# Reworking a nanobody against a MarR-type protein

The target is an HTH marR-type domain-containing protein from Bacilli.

Target sequence: MTIENIRQFNRYYTRILGVFDKRVFNLDYSMIDMRILGEIARNKGTTANQLAKFMRMDRSYLSRIVNKLEKAGYILRENDPNDKRIFRLFLTDEGEALNRYIEEQSNKQILELLHSLETKEITQLETAMNTIETILGQVVPKEMEEN

Starting nanobody, numbered sequentially: QVQLQESGGGLVQAGGSLRLSCAASERTLIGYSIGWFRQGPGKEREFAAAIFPFSGKTYYADSVKGRFTISRDNDKNTVYLQMNSLKPDDTAVYYCAAARFGPLRGLVDESRYDYWGQGTQVTVSS

A model of the two together, with the target as the first chain:
């Protein structure tokens, strides 16, 4: 019962999140592509290894996304000042602008989802989400660890 | 597919101004770098101006810098090229082009652009 209910929720909620969308907000980028951009925005100077670990992603797959976004001019690499073998990831100015556009479109999408809900229902939803984060945060960190 | 249509070309006297428009019919131009290119009589097509999709940063060929201004209006799905202080040497067919990717230097390279308009004639008389 418990395992089945969790799996059922996961199937439902991943559909709501649109994790299968290959062209988010009329861009030629997937949900995963834009999530990687956003994680670099939140974790400036991270490495591909740290990011792949945090995202629980295959390292080669993540590298292809990073390379695509770098070629497009949204990401840049800099050598670590203390270890020239380490490359740290940053957004370019255009990458920051794209990230802001994604955040704006995501906010609009969330507002549309909540449109027909009562204030009480929105509060209940937020409380439920906080409970999920608190419980699962004991097993999977919410934030990326420092170097 | 992005289908681009230029408009606003015509005949103008030297020292005059024109504004070219580039509109898309099937997809929004948001997310695309837009470049303007021109081809004068007996000349190769050359880069004139470009604008980045999100930051709005612009880049100009030296020959038009200070006289031409590229801008975009995402609400109208249109990119503009304002051309001031026109010279007879500005006489050309002007093309707009769209690219999904674009480091700034790459925007001068025609091969980076996936979609092209048909062109609009600008003629500057003496």
């Amino acid at each position: 019962m418990t395992i089945e209910n969790i799996r059922q929720f996961n199937r439902y909620y991943t559909r709501i999140l649109g994790v299968f969308d290959k062209r988010v907000f009329n861009l030629d980028y997937s949900m995963i592509d834009m999530r990687i951009l956003g994680e670099i925005a939140r974790n400036k100077g991270t490495t591909a290894n740290q990011l792949a670990k945090f995202m629980r992603m295959d390292r080669s797959y993540l590298s292809r996304i990073v390379n695509k976004l770098e070629k497009a001019g949204y990401i840049l690499r800099e050598n670590d000042p203390n270890d020239k073998r380490i490359f740290r990831l940053f957004l370019t100015d255009e990458g920051e602008a794209l990230n802001r556009y994604i955040e704006e479109q995501s906010n609009k999408q969330i507002l549309e989802l909540l449109h027909s809900l009562e204030t009480k229902e929105i509060t209940q939803l937020e409380t439920a989400m906080n409970t999920i984060e608190t419980i699962l945060g004991q097993v999977v960190p919410k934030e990326m660890e420092e170097n | 597919q992005v289908q681009l249509q230029e408009s606003g070309g015509g005949l103008v006297q030297a020292g005059g101004s024109l504004r070219l428009s580039c509109a898309a019919s099937e997809r929004t131009l948001i997310g695309y770098s837009i470049g303007w290119f021109r081809q004068g009589p007996g000349k190769e097509r050359e880069f004139a101006a470009a604008i980045f999709p999100f930051s709005g940063k612009t880049y100009y060929a030296d020959s038009v810098k200070g006289r031409f201004t590229i801008s975009r209006d995402n609400d109208k799905n249109t990119v503009y090229l304002q051309m001031n202080s026109l010279k007879p040497d500005d006489t050309a067919v002007y093309y707009c082009a769209a690219a999904r990717f674009g480091p700034l230097r790459g925007l001068v390279d025609e091969s980076r652009y996936d979609y092209w308009g048909q062109g609009t004639q600008v003629t500057v008389s003496s």

Every structure and outcome here is computed, and none has been measured in an experiment.

## Trial 1: F52N and S55Y

In the binder's CDR2, Phe52 rests against target Glu94, and Ser55 hydrogen-bonds to it through both backbone and side chain. True or false: F52N with S55Y weakens predicted binding?

Result: True, and by a lot. No reliable pose emerges, so the starting sequence remains the working design. Tyrosine may be too bulky to replace the serine, though losing the phenylalanine could also matter.

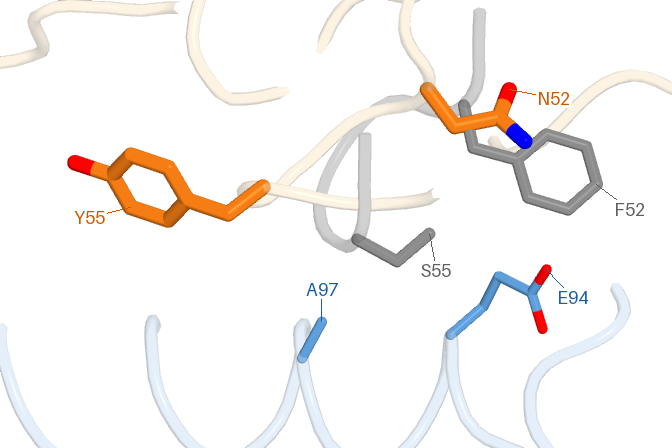
S55Y and F52N near target Glu94 and Ala97, with old side chains gray, new ones orange and target residues blue. In every panel, a dashed line is a polar contact in that particular model; only those that persist from model to model count as bonds in the text.

## Trial 2: T28R and G31L

In CDR1, binder Thr28 lies against target Asn26, while Gly31 grazes target Leu27 and Tyr74. What's the verdict on T28R with G31L?

Result: Strongly unfavourable in the prediction, and both are dropped. The model cannot place the binder with confidence. Both substitutions add bulk, which may crowd this target loop.

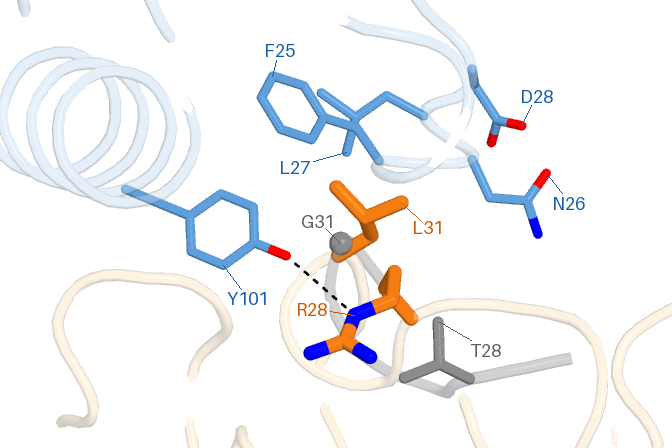
G31L and T28R beside target Asn26, Leu27 and Asp28.

## Trial 3: S55R and R100N

Binder Ser55 hydrogen-bonds to target Glu94, and Arg100 in CDR3 packs against target Asp28 and forms a salt bridge with it. A basic question: what do S55R and R100N do to affinity?

Result: They sharply reduce predicted affinity and are discarded. There is no trustworthy pose to inspect. Arginine might seem a natural partner for glutamate, but it may be too long here; the missing salt bridge is another suspect.

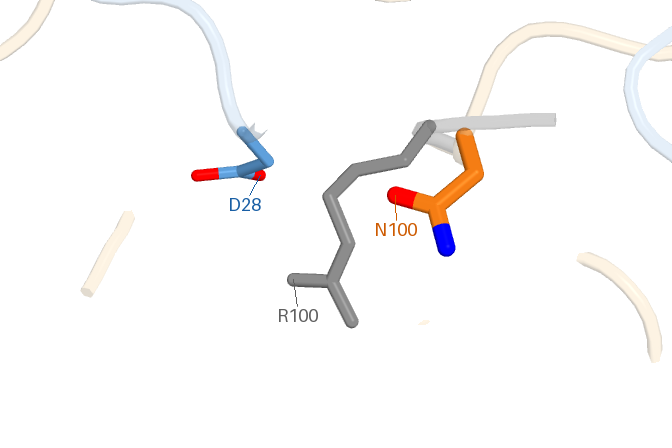
R100N near target Asp28, with the variant laid onto the earlier design's pose.

## Trial 4: T28S and S55T

Binder Thr28 touches target Asn26, and Ser55 offers its hydroxyl to target Glu94. True or false: T28S with S55T makes a weaker binder?

Result: False, it is predicted to be stronger and becomes the working design. Ser28 still touches Asn26. Thr55 keeps the hydrogen bonds and adds packing against target Asp93 and Glu94, while binder Arg100 stops packing on target Asp28. Threonine's extra methyl group may improve the fit, though T28S could share the credit.

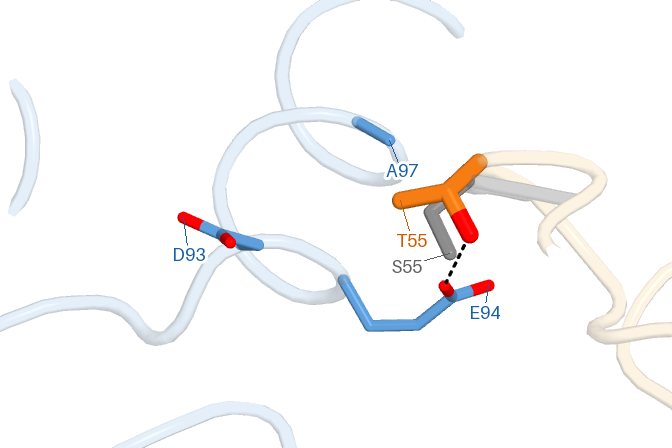
S55T beside target Asp93, Glu94 and Ala97.

## Trial 5: F52L, R100N and F101K

Binder Phe52 sits against target Glu94, Arg100 now only brushes target Asp28, and Phe101 rests on target Ala72. How do F52L, R100N and F101K fare?

Result: Favourably. Modelled binding improves, and all three are kept. Leu52 preserves the Glu94 packing, Asn100 brushes Asp28, and Lys101 finds no stable partner. These contacts don't explain the gain. Still, R100N is tolerated here, which shifts suspicion in trial 3 toward S55R.

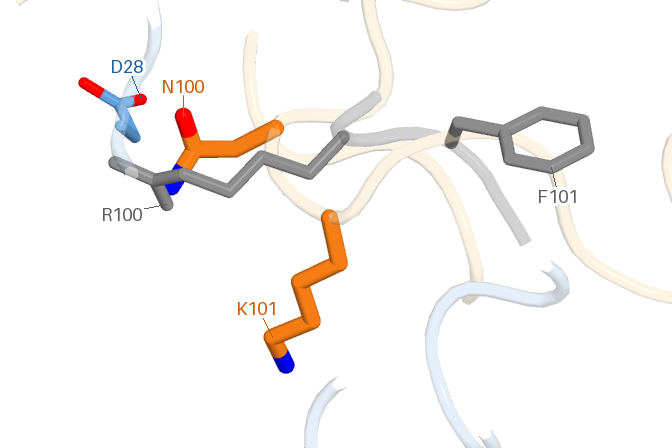
F101K and R100N with target Asp28, the old binder laid onto the new pose.

## Trial 6: Y32L and T55G

Binder Tyr32, in CDR1, just reaches target Asp28. Thr55 packs against target Asp93 and Glu94 and hydrogen-bonds to the latter. What happens to affinity with Y32L and T55G?

Result: Computed affinity falls steeply, so neither stays. The pose becomes uncertain. Glycine has no hydroxyl for Glu94, suggesting that smallness alone is not enough at 55, although removing the ring at 32 may also hurt.

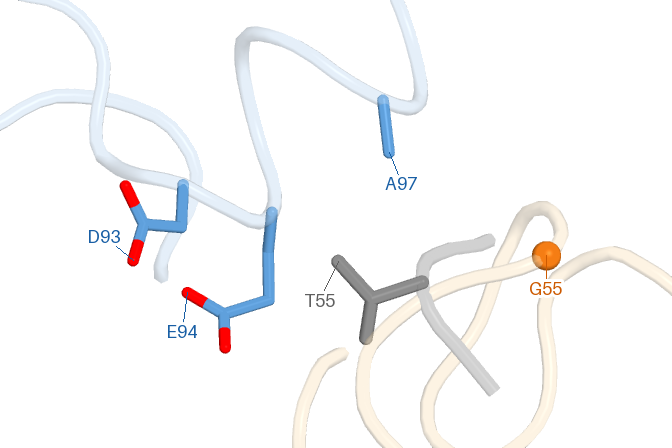
T55G next to target Asp93, Glu94 and Ala97.

## Trial 7: G31H and Y32N

Binder Gly31 skims target Leu27 and Tyr74, and Tyr32 skims target Asp28. True or false: G31H with Y32N weakens binding?

Result: True, predicted binding is weaker, and the working design stands. His31 packs against target Leu27 and Asp28 and hydrogen-bonds to Asp28, while Asn32 has no lasting contact. The new contacts may not repay the loss of glycine's flexibility or of the neighbouring aromatic ring.

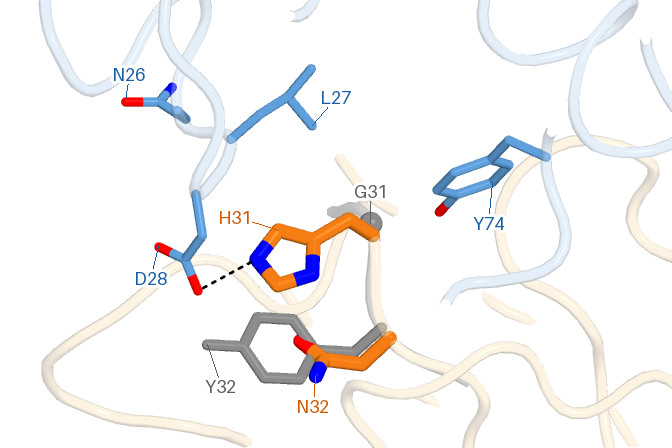
G31H and Y32N near target Asn26, Leu27, Asp28 and Tyr74.

## Trial 8: I30V and P103N

Binder Ile30, in CDR1, leans on target Tyr101. Pro103, in CDR3, lightly touches target Lys71 and Ala72. What's the verdict on I30V with P103N?

Result: Favourable, with better predicted binding, and both join the working design. Val30 keeps the Tyr101 contact, and Asn103 grazes target Ala72 and Gly73. Binder Gly102 gains a backbone-to-backbone hydrogen bond with Ala72. Removing proline may free the loop to make that bond, but neither substitution is tested alone.

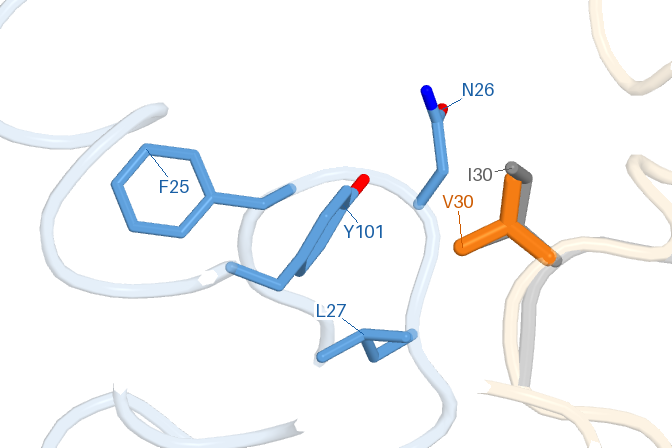
I30V among target Phe25, Asn26, Leu27 and Tyr101.

## Trial 9: V30T and T55H

Binder Val30 packs against target Tyr101, and Thr55 holds target Glu94 by packing and hydrogen bonds. What do V30T and T55H do to affinity?

Result: They lower it greatly in the model, and both are set aside. No dependable pose remains. Histidine can donate a hydrogen bond, but its ring may not fit where threonine does. A polar group at 30 may also suit Tyr101 poorly.

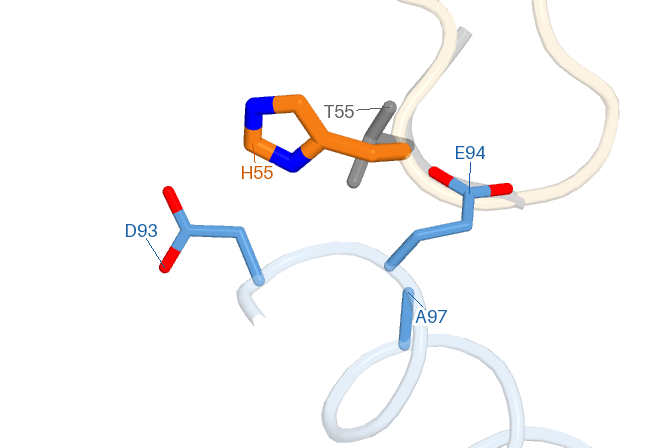
T55H beside target Asp93, Glu94 and Ala97.

## Trial 10: R27W, Y32K and N103S

Binder Arg27, in CDR1, forms a salt bridge with target Asp28 while lying against the like-charged target Arg23. Binder Tyr32 now hydrogen-bonds to Asp28, and Asn103 brushes target Ala72 and Gly73. True or false: R27W, Y32K and N103S weaken binding?

Result: True, modelled binding declines, and none is kept. Trp27 makes no steady contact, Lys32 forms its own salt bridge with Asp28, and Ser103 grazes Ala72. Binder Leu104 settles against target Ala72, Gly73 and Tyr74, but Gly102 loses its backbone bond to Ala72. That bond and the original salt bridge may be worth more than their replacements.

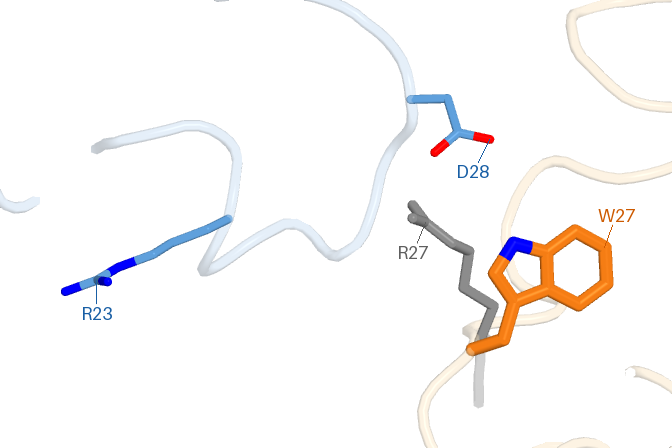
R27W near target Arg23 and Asp28.

## Trial 11: P53F and T55Y

Binder Pro53 and Thr55, both in CDR2, press against target Glu94, with Thr55 also hydrogen-bonding to it. What's the verdict on P53F with T55Y?

Result: Very unfavourable for predicted binding, so the working design is unchanged. The model finds no convincing pose. Two added rings probably crowd the target helix, and losing proline may loosen the loop.

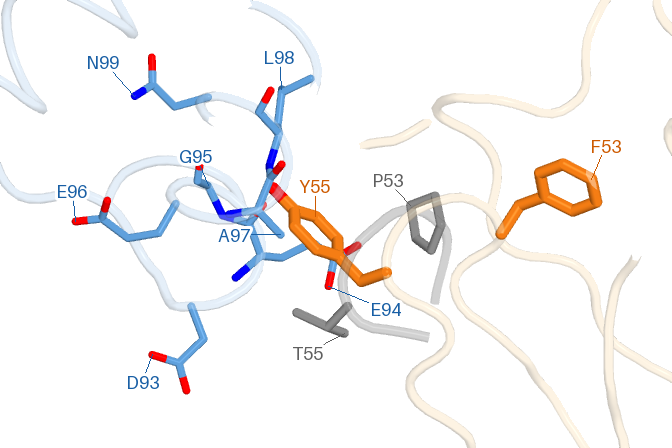
T55Y and P53F along target Asp93 to Asn99, with the variant laid onto the earlier design's pose.

## Trial 12: S28N, T55D and N103T

Binder Ser28 grazes target Asn26, Thr55 hydrogen-bonds to target Glu94, and Asn103 grazes target Ala72 and Gly73. How does affinity respond to S28N, T55D and N103T?

Result: Predicted affinity drops heavily, and all three are dropped. The binder's placement is again uncertain. Asp55 would put a negative charge beside target Asp93 and Glu94, making repulsion a plausible cause, though the other substitutions may contribute.

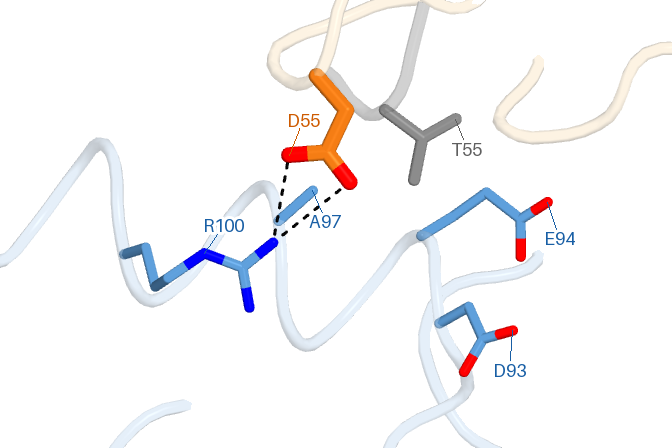
T55D among target Asp93, Glu94, Ala97 and Arg100.

## Trial 13: Y32F, L104P and R112A

Binder Tyr32 hydrogen-bonds to target Asp28, while Leu104 and Arg112 in CDR3 have no consistent target contact. True or false: Y32F, L104P and R112A make a weaker binder?

Result: False, predicted binding strengthens, and all three carry forward. None of the new residues touches the target steadily, but binder Asn100 gains a hydrogen bond to Asp28. The benefit may be indirect, with Phe32 preserving a supporting ring or Pro104 shaping CDR3.

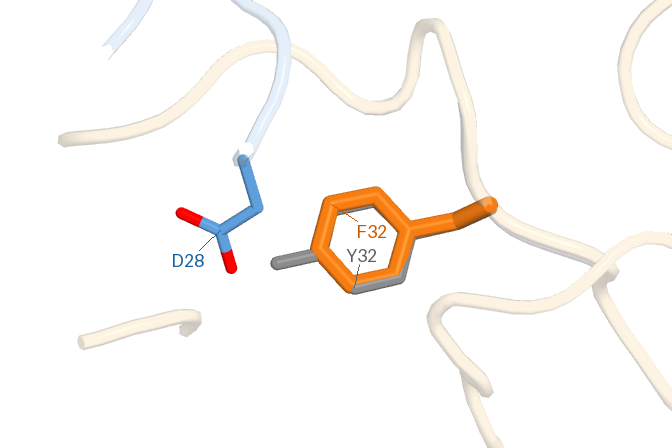
Y32F near target Asp28.

## Trial 14: R27D, L52F and T55I

Binder Arg27 pairs with target Asp28 near target Arg23. Leu52 and Thr55 pack against target Glu94, to which Thr55 also hydrogen-bonds. How do R27D, L52F and T55I fare?

Result: Poorly, with much weaker predicted binding, and none is retained. No credible pose is found. Isoleucine branches like threonine but lacks its hydroxyl, and Asp27 could repel target Asp28. Phe52 was present in earlier working designs, so it seems the least likely cause.

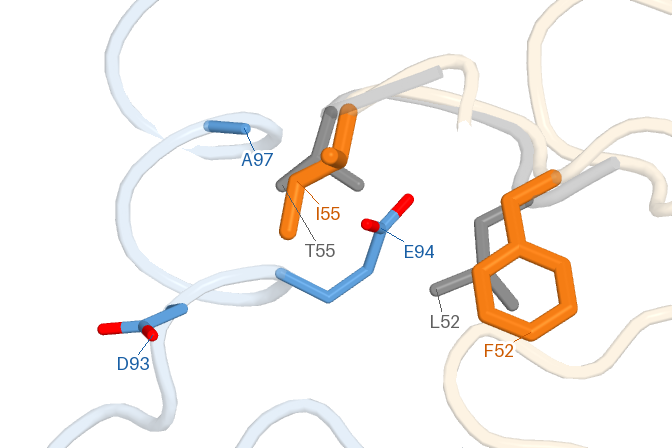
T55I and L52F beside target Asp93, Glu94 and Ala97.

## Trial 15: R27K, P53G and G102P

Binder Arg27 forms a salt bridge with target Asp28, and Pro53 rests on target Glu94. The backbone of binder Gly102 hydrogen-bonds to target Ala72 and Tyr74. What do R27K, P53G and G102P do to affinity?

Result: They greatly reduce computed affinity and are not adopted. Lys27 keeps the salt bridge, but Gly53 scarcely reaches Glu94. Pro102 packs against target Ala72, Tyr74 and Glu94 without either hydrogen bond. Binder Ser28 and Phe54 also lose their packing on target Asn26 and Glu94, respectively. Proline's lack of a backbone NH and a floppier CDR2 are both plausible causes.

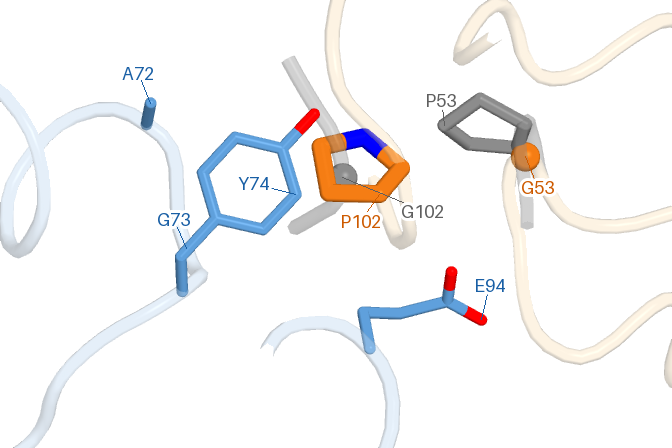
G102P and P53G near target Ala72, Gly73, Tyr74 and Glu94.

## What this target wants

The best design comes from trial 13 and carries T28S, I30V, Y32F, F52L, S55T, R100N, F101K, P103N, L104P and R112A. Its modelled interface is confident, and it is predicted to bind far better than the start.

Final sequence: QVQLQESGGGLVQAGGSLRLSCAASERSLVGFSIGWFRQGPGKEREFAAAILPFTGKTYYADSVKGRFTISRDNDKNTVYLQMNSLKPDDTAVYYCAAANKGNPRGLVDESAYDYWGQGTQVTVSS

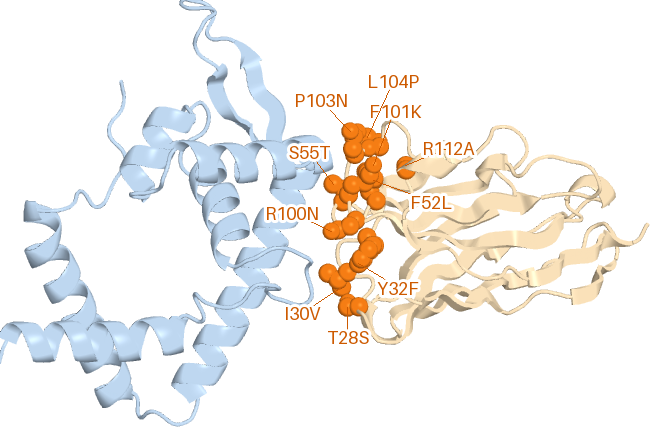
The final complex, with the target pale blue, the binder pale orange and side chains that differ from the start as orange spheres.

The predictions favor a CDR2 fitted closely around target Glu94. Binder Leu52 and Pro53 pack against it, and position 55 does best with a small hydroxyl side chain, threonine in the best design. Every variant with something other than serine or threonine there loses its pose, though each also carries other substitutions. Binder Phe54, never varied, provides broad aromatic packing against target Leu27, Tyr74, Glu94, Ala97, Leu98 and Tyr101.

In CDR1, they favor a positive residue at 27 for target Asp28, a small one at 28 against target Asn26, and a compact hydrophobic one at 30 against target Tyr101. Glycine at 31 and an aromatic ring at 32 appear worth keeping.

In CDR3, binder Asn100 hydrogen-bonds to target Asp28, and Lys101 ends up against target Ala72. Gly102 and Asn103 both make backbone hydrogen bonds with Ala72, and Gly102 also bonds to target Tyr74.

The models argue against bulk, charge or a missing hydroxyl at 55, large side chains at 28 or 31, replacing Pro53, and proline at 102 or 103.